# Fitting a nanobody to ribosomal protein uL23

A phenylalanine near the C-terminus of bacterial large ribosomal subunit protein uL23 marks this site, where hydrophobic side chains lie among charged ones and exposed backbone. Nothing here is measured: structures and binding effects alike are computational predictions.

Target: MDARDILIRPLITERTTELMAEGKYVFVVAKAANKIEISKAVSDIFKVKVESVNTVNVLGKVKRMGRSIGKRSDYKKAIVKLAAGETIEFFEA

Starting nanobody: EVQLVESGGGLVQAGESLRLSCAASGSTAGIYKYGWYRQPPGKQREGVAAIYDGDYIMYAESVKGRFAISKANAKNTVYLQMNSLRPEDTAVYYCKVKDKTRSYWGQGTQVTVSS

Predicted starting complex, target first:
């Protein structure tokens, strides 16, 4: 599985921004990706050393869409702890 | 040492398109991230789009579907195609590249979108 297929996008919220101060970075990842693949993808793409990875499956929300009801797809997120002194700069000034 | 030259900014009307270019020269072999940032009037600089080695691409939510980042590796040049421009896209746009030790910034190019 290619690294770009594993990491779909970073998950950036007020809460996940707070985690960055602890060296933890949250990504939406492919549902089939395992922790080892995720660790390697982050390492290769961002040129950082990964300490650990935890994953969480998240159920999609049910939403009313006009005259119909839809459900967003379930997704998997990964909480990636970087080694001490490592950081990832997404869109910070 | 890396030098960046930005071009392609200007004044356009809402709904029109612009294409920004950023040519990198010098010691470019170590660059693994190319990005576009912008600073709207009276606001802090914010990220717009980034492309990493292996073509991992990120966009700010406000520009997804309208802007496209791309890279011509043979020219060490990154582009930002900006479609369906809106007045809120008005800003100075900056190119930024990163190797393992440093970030390098372009001089900025003004983009102004009138209604």
């Amino acid at each position: 599985m290619d690294a770009r297929d594993i990491l779909i996008r970073p998950l950036i919220t007020e809460r996940t921004t707070e985690l960055m101060a602890e060296g933890k970075y949250v990504f939406v990842v492919a549902k089939a990706a395992n922790k080892i693949e995720i660790s390697k993808a982050v390492s290769d793409i961002f040129k950082v050393k990964v300490e650990s990875v935890n994953t969480v499956n998240v159920l999609g929300k049910v939403k009313r869409m006009g005259r119909s009801i839809g459900k967003r797809s379930d997704y998997k997120k990964a909480i990636v702890k970087l080694a001490a002194g490592e950081t990832i700069e997404f869109f910070e000034a | 040492e890396v030098q960046l030259v930005e071009s392609g900014g200007g004044l356009v009307q809402a709904g029109e398109s612009l294409r920004l270019s950023c040519a990198a020269s010098g010691s470019t072999a170590g660059i693994y991230k190319y990005g576009w940032y912008r600073q709207p009037p009276g606001k802090q600089r914010e990220g717009v789009a980034a492309i990493y080695d292996g073509d991992y691409i990120m966009y700010a939510e406000s520009v997804k579907g309208r802007f496209a980042i791309s890279k011509a590796n043979a020219k060490n040049t990154v582009y930002l195609q900006m479609n369906s421009l809106r007045p809120e896209d008005t800003a100075v746009y900056y190119c930024k590249v990163k190797d393992k030790t440093r970030s390098y910034w372009g001089q900025g190019t003004q983009v102004t979108v009138s209604s």

Numbering is sequential along each chain rather than by an antibody scheme. All mutations are in the binder, and each variant is compared with the incumbent, the best design so far.

## 1. Tyr52→Arg/Lys100→Tyr

Is this variant a weaker or stronger partner for the target?

Result: Weaker, by prediction. In CDR2, Tyr52 rests on target Ile45 and Phe46 and hydrogen-bonds to the target's Glu89 backbone. In CDR3, Lys100 lies against target Lys47. The variant cannot be placed reliably, and neither mutation can be blamed alone.

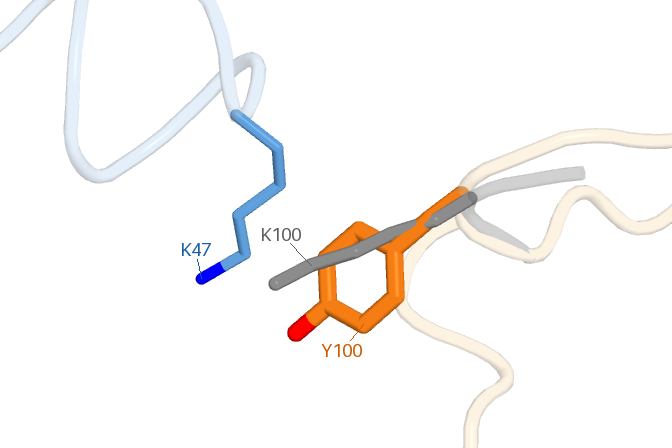
Lys100→Tyr on the earlier pose beside target Lys47, with the old side chain gray, the new orange and the target blue. Here and below, any dashes link polar atoms that lie close in one sampled model; the text goes by what most predictions agree on, which may be fewer bonds.

## 2. Asp53→Gly/Gly54→Ala

What does this CDR2 pair do to affinity?

Result: Lowers it, as modelled. Binder Asp53 forms a salt bridge with target Lys47, while Gly54 grazes target Arg4. Losing the charge pair may matter, but the new pose is uncertain.

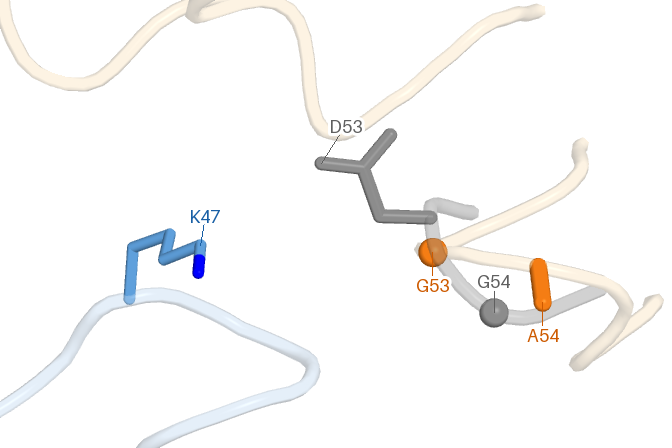
Asp53→Gly/Gly54→Ala with target Lys47.

## 3. Gly54→Phe

Up, down or flat: binding after this mutation?

Result: Predicted binding is up. Where glycine only brushes target Arg4, phenylalanine packs against target Ala3, Asp44 and Ile45, probably burying more nonpolar surface. This variant becomes the incumbent.

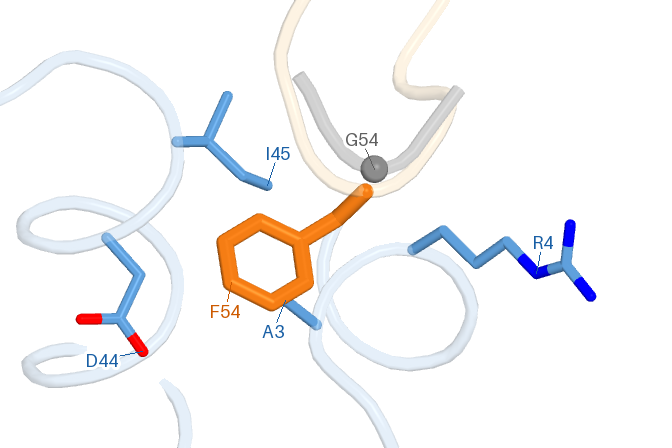
Gly54→Phe with target Ala3, Arg4, Asp44 and Ile45.

## 4. Asp55→Gly

Does this CDR2 mutation weaken or strengthen binding?

Result: It greatly weakens predicted binding. Binder Asp55 lies against target Arg4 and forms a salt bridge with it. Glycine has no side chain for either role, and no reliable pose emerges.

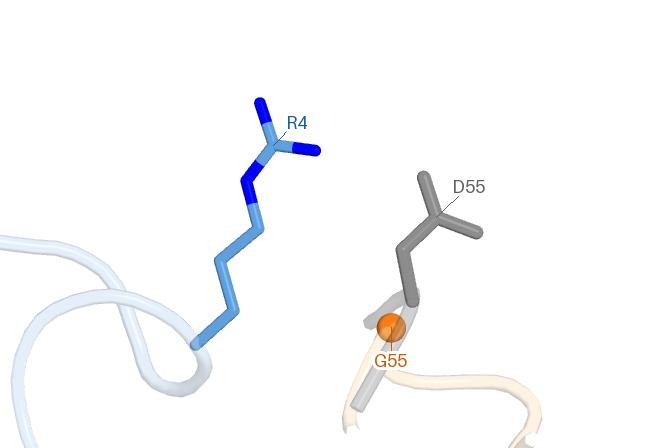
Asp55→Gly on the earlier pose, with target Arg4.

## 5. Asp55→Ser

Does serine here help or hurt?

Result: Neither; computed binding is about the same. Serine loses the salt bridge but still touches target Arg4, suggesting that the charge is dispensable. The incumbent keeps Asp55.

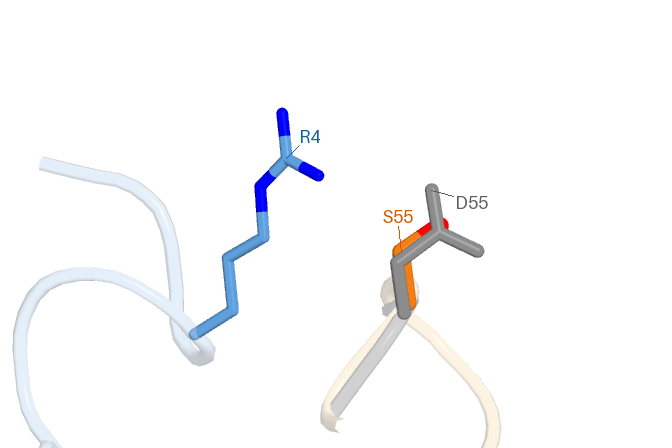
Asp55→Ser with target Arg4.

## 6. Tyr32→Trp/Tyr52→Phe

Does this pair make the binder less sticky?

Result: Yes, far less in the prediction. Tyr32, in CDR1, sits against target Phe46 and Lys47. Tryptophan adds bulk there, while Phe52 lacks the hydroxyl that can bond to the target's Glu89 backbone. Without a dependable pose, the cause stays open.

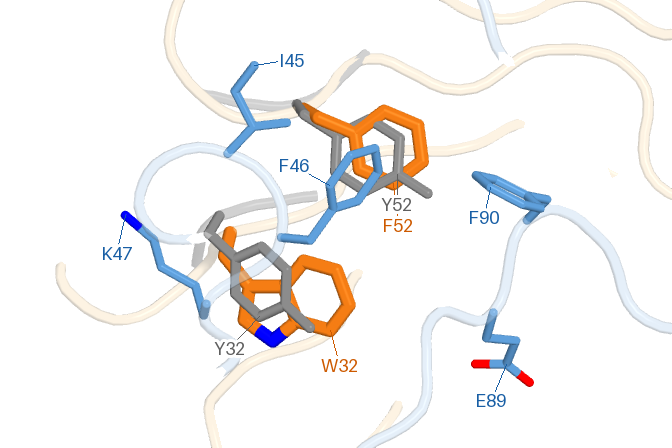
Tyr32→Trp/Tyr52→Phe on the earlier pose, with target Ile45, Phe46, Lys47, Glu89 and Phe90.

## 7. Tyr52→Phe/Asp55→Gly

Is this variant a weaker or stronger partner?

Result: Much weaker, as computed. It removes the binder's Tyr52 hydroxyl and the salt bridge to target Arg4, and its placement is uncertain. Asp55→Gly alone is already costly in this incumbent, so Phe52's share is unknown.

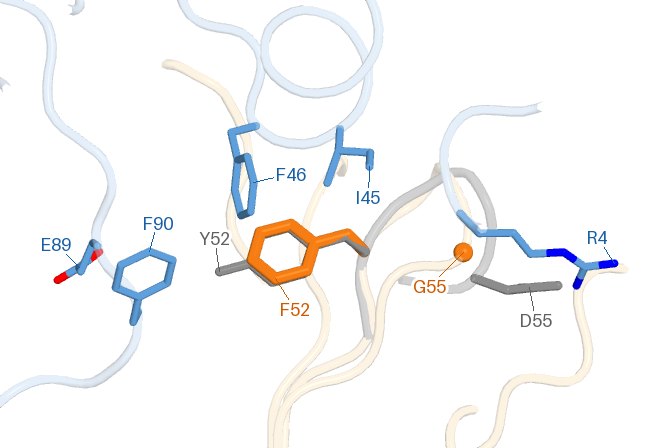
Tyr52→Phe/Asp55→Gly on the earlier pose, with target Arg4, Ile45, Phe46, Glu89 and Phe90.

## 8. Tyr56→Val

What does this CDR2 mutation do to affinity?

Result: It sharply lowers predicted affinity. Tyr56 covers a hydrophobic patch of target Leu7, Ile45 and Phe46. Valine may be too short to span it, though there is no trustworthy pose to check.

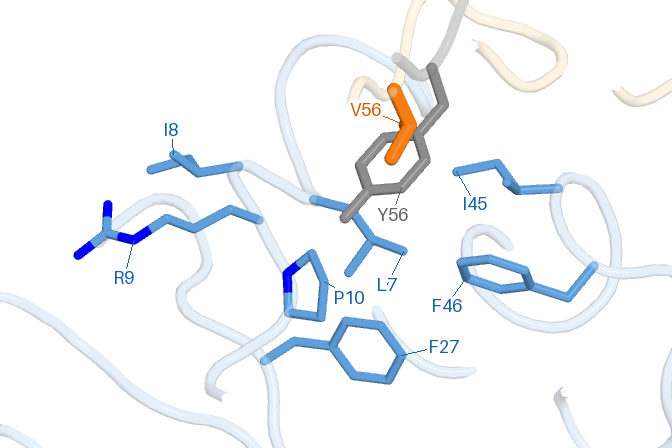
Tyr56→Val with target residues including Leu7, Ile45 and Phe46.

## 9. Lys33→Gln/Asp55→Gly

Up, down or flat: binding after this pair?

Result: Up in the model, making this the incumbent. In CDR1, Lys33 hydrogen-bonds to the backbone of target Glu89 and Phe90. Gln33 keeps the Glu89 bond and adds packing against target Phe91, while Gly55 makes no lasting contact.

The pose shifts. Binder Tyr32 leaves target Lys47 for Ile88 and the Glu89 backbone, and binder Tyr52 moves from target Ile45 and Phe46 to Phe90. Since Asp55→Gly alone fares badly, Gln33 appears to make the difference, perhaps by favoring a pose that does not need Asp55.

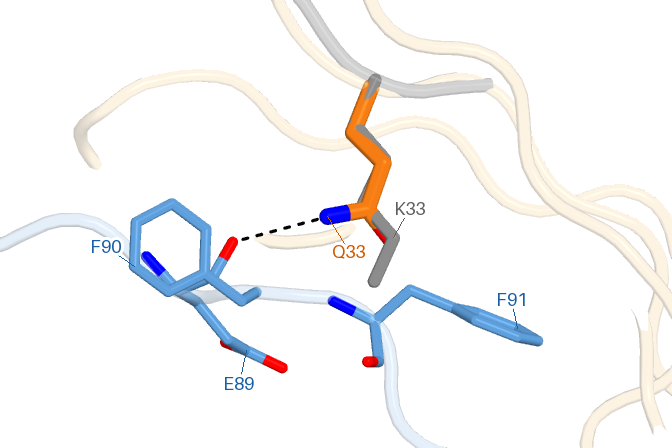
Lys33→Gln with target Glu89, Phe90 and Phe91, the old binder laid onto the new pose.

## 10. Tyr32→Trp

Does this mutation alone weaken or strengthen binding?

Result: It weakens modelled binding. Tryptophan keeps contact with target Phe46 and Ile88 and adds Ile45, but loses the hydrogen bond to the target's Glu89 backbone. Binder Gln33 and Lys96 also lose their bonds to that glutamate, and a new salt bridge from binder Lys98 apparently cannot compensate.

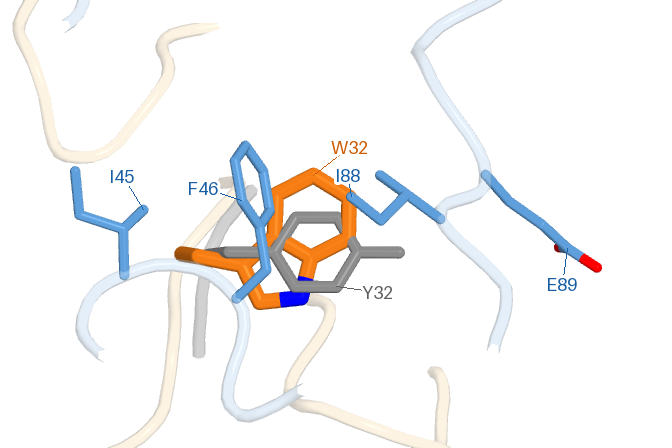
Tyr32→Trp with target Ile45, Phe46, Ile88 and Glu89.

## 11. Tyr32→Trp/Phe54→Ser

Does this pair help or hurt?

Result: It hurts predicted binding badly. The incumbent's Phe54 nestles among target Arg4, Leu7 through Pro10, Ile45 and Phe46; serine offers only a backbone hydrogen bond to Arg4. The pose shifts, putting Trp32 against target Phe46 and Lys47 and parting Gln33 from target Glu89 and Phe91. Losing the Phe54 ring likely adds to tryptophan's cost.

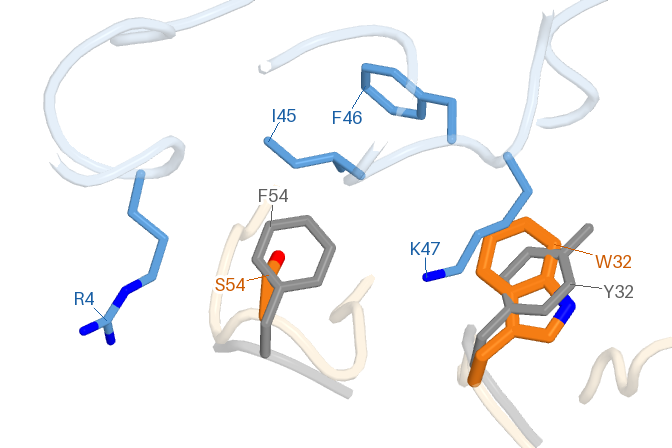
Tyr32→Trp/Phe54→Ser with target Arg4, Ile45, Phe46 and Lys47, the old binder laid onto the new pose.

## 12. Tyr32→Trp/Ile57→Leu

Does the binder become less sticky with these mutations?

Result: Yes, by prediction. Neither isoleucine nor leucine at CDR2 position 57 holds a target contact. Bonds to target Glu89 change as in variant 10, so tryptophan is the likely cause.

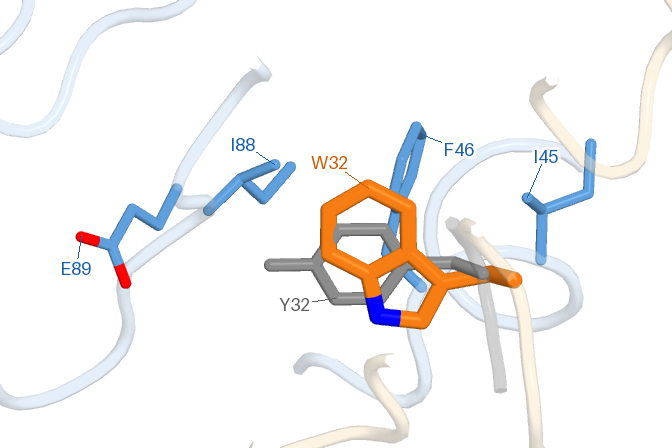
Tyr32→Trp with target Ile45, Phe46, Ile88 and Glu89.

## 13. Tyr52→Phe

Is this variant a weaker or stronger partner?

Result: Far weaker, as modelled. The ring still meets target Phe90, but the hydrogen bond to the target's Phe91 backbone disappears with the hydroxyl, suggesting that it matters greatly in this pose. Binder Lys100 also loses its bond to the target's Lys47 backbone, while binder Lys98 gains a salt bridge to target Glu89.

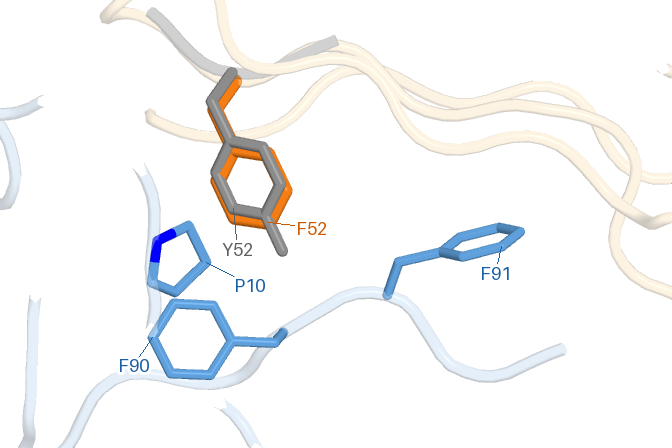
Tyr52→Phe with target Pro10, Phe90 and Phe91.

## 14. Tyr32→Trp/Tyr52→Phe

What does this pair do to the present incumbent's affinity?

Result: Lowers it steeply, in the computation. Trp32 still meets target Phe46 and Ile88, and Phe52 still meets target Phe90, but their hydrogen bonds to the target backbone are gone. Binder Gln33 and Lys96 also release target Glu89, although Lys98 bonds to its backbone. Ring packing alone seems insufficient.

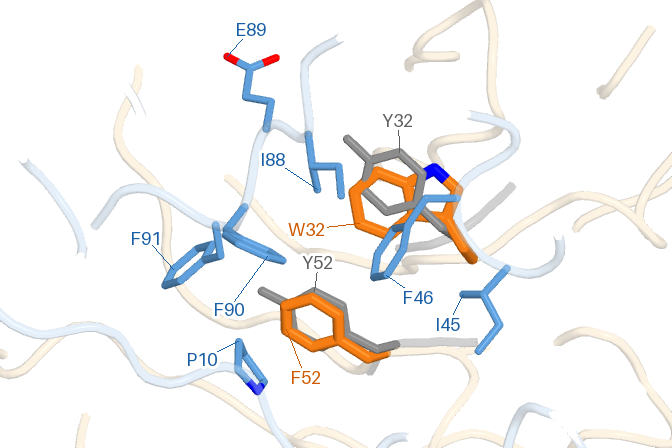
Tyr32→Trp/Tyr52→Phe with target Pro10, Ile45, Phe46 and Ile88 through Phe91.

## 15. Tyr52→Phe/Phe54→Ser

Up, down or flat: binding after this pair?

Result: About flat, by prediction, so the incumbent stays. Ser54 only skims target Arg4 and Ile45, and the binder repositions. Phe52 settles on target Ile45 and Phe46, and framework Tyr37 bonds to target Glu89 as binder Tyr32 and Gln33 let go. This hydrophobic setting may make the hydroxyl unnecessary, though the contacts do not fully explain the recovery.

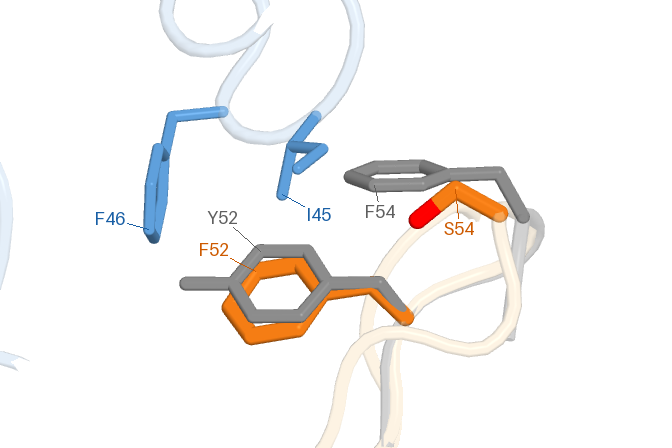
Tyr52→Phe/Phe54→Ser with target Ile45 and Phe46, the old binder laid onto the new pose.

## 16. Met58→Val/Arg102→Asn

Does this pair weaken or strengthen binding?

Result: It strengthens predicted binding, and both mutations enter the incumbent. In CDR2, Val58 touches target Phe91 as methionine does. In CDR3, position 102 has no stable contact before or after. The contacts do not explain the gain, and neither mutation can take sole credit.

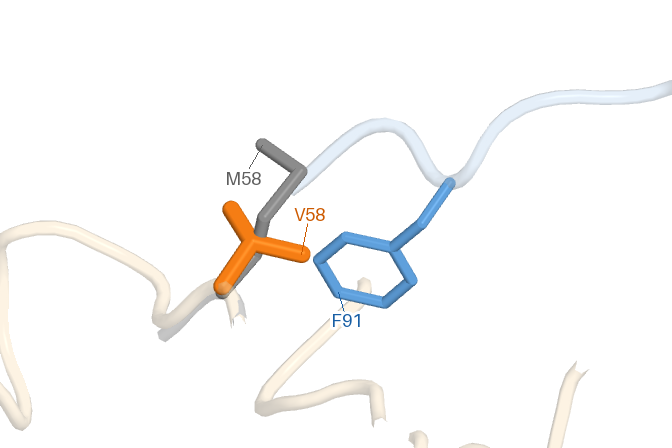
Met58→Val with target Phe91.

## 17. Tyr32→Trp

Does tryptophan help or hurt in the new incumbent?

Result: It hurts computed binding. Either ring lies against target Ile45, Phe46 and Ile88, but binder positions 32, 33 and 96 lose their bonds to target Glu89. That loss again seems to outweigh a new salt bridge from binder Lys98.

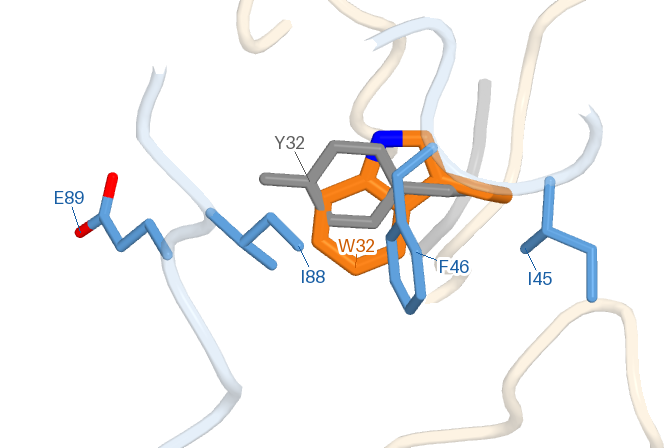
Tyr32→Trp with target Ile45, Phe46, Ile88 and Glu89.

## 18. Tyr52→Phe/Val58→Met

Does this pair make the binder less sticky?

Result: Yes, much less in the model. Met58 reaches target Ile12 as well as Phe91. Phe52 stays on target Phe90 but loses the bond to the Phe91 backbone, which variant 13 suggests is the main cost.

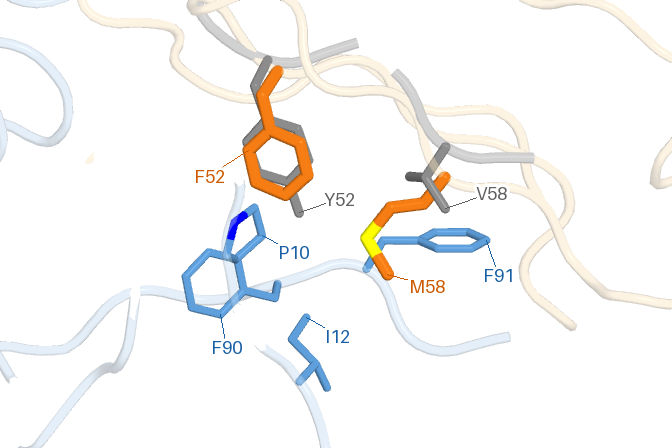
Tyr52→Phe/Val58→Met with target Pro10, Ile12, Phe90 and Phe91.

## 19. Tyr32→Trp/Phe54→Ser

Does this pair now make a weaker or stronger partner?

Result: Far weaker, by prediction. Ser54 gives up phenylalanine's broad packing and merely grazes target Arg4 and Ile45. As the pose shifts, Trp32 lies on target Phe46 and Lys47, and binder Tyr52 loses target Phe90 and Phe91. The Phe54 ring probably helps hold the incumbent's orientation.

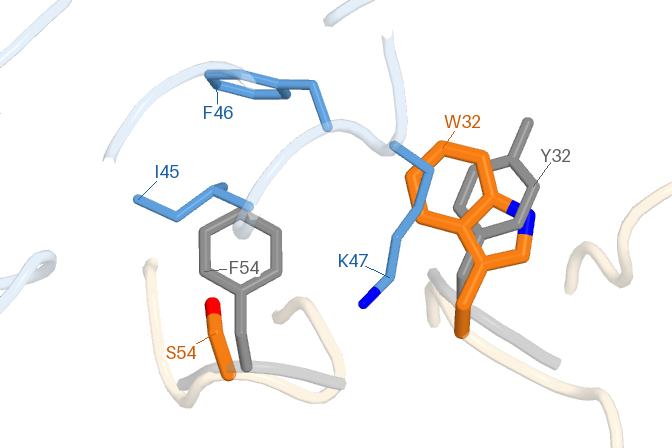
Tyr32→Trp/Phe54→Ser with target Ile45, Phe46 and Lys47, the old binder laid onto the new pose.

## The best design

Variant 16 is best overall, carrying Lys33→Gln/Gly54→Phe/Asp55→Gly/Met58→Val/Arg102→Asn. It is predicted to bind far better than the start, with a confidently modelled interface.

Final sequence: EVQLVESGGGLVQAGESLRLSCAASGSTAGIYQYGWYRQPPGKQREGVAAIYDFGYIVYAESVKGRFAISKANAKNTVYLQMNSLRPEDTAVYYCKVKDKTNSYWGQGTQVTVSS

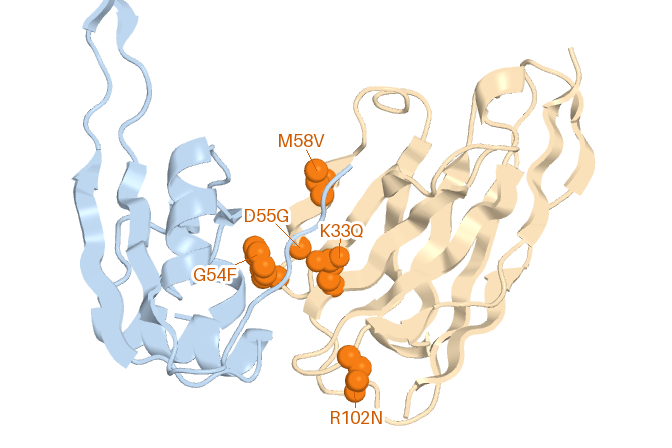
The final complex, with the target pale blue, the binder pale orange and side chains that differ from the start as orange spheres.

## What this target wants

The predictions favor a binder that covers hydrophobic surface while hydrogen-bonding to the backbone of the target's C-terminal loop. An aromatic ring at binder position 54 suits the patch around target Leu7, Ile8, Ile45 and Phe46. Tyrosines at binder positions 32 and 52 combine packing with backbone bonds to target Glu89 and Phe91, respectively. Glutamine at 33, tested only alongside Gly55, engages both of those target residues.

Around this core, binder Tyr37, Ala50 and Val58 surround target Phe91, and binder Tyr56 covers target Arg9 and Pro10. Binder Asp53, Lys96 and Lys100 pair with target Arg4, Glu89 and Glu86, respectively, though no variant isolates these salt bridges.

The predictions disfavor tryptophan at binder position 32 and, in the earlier pose, valine at 56 or glycine at 55 with Lys33 still present. They also favor keeping the binder's Tyr52 hydroxyl and Phe54 ring: giving up both together only breaks even, in a different pose.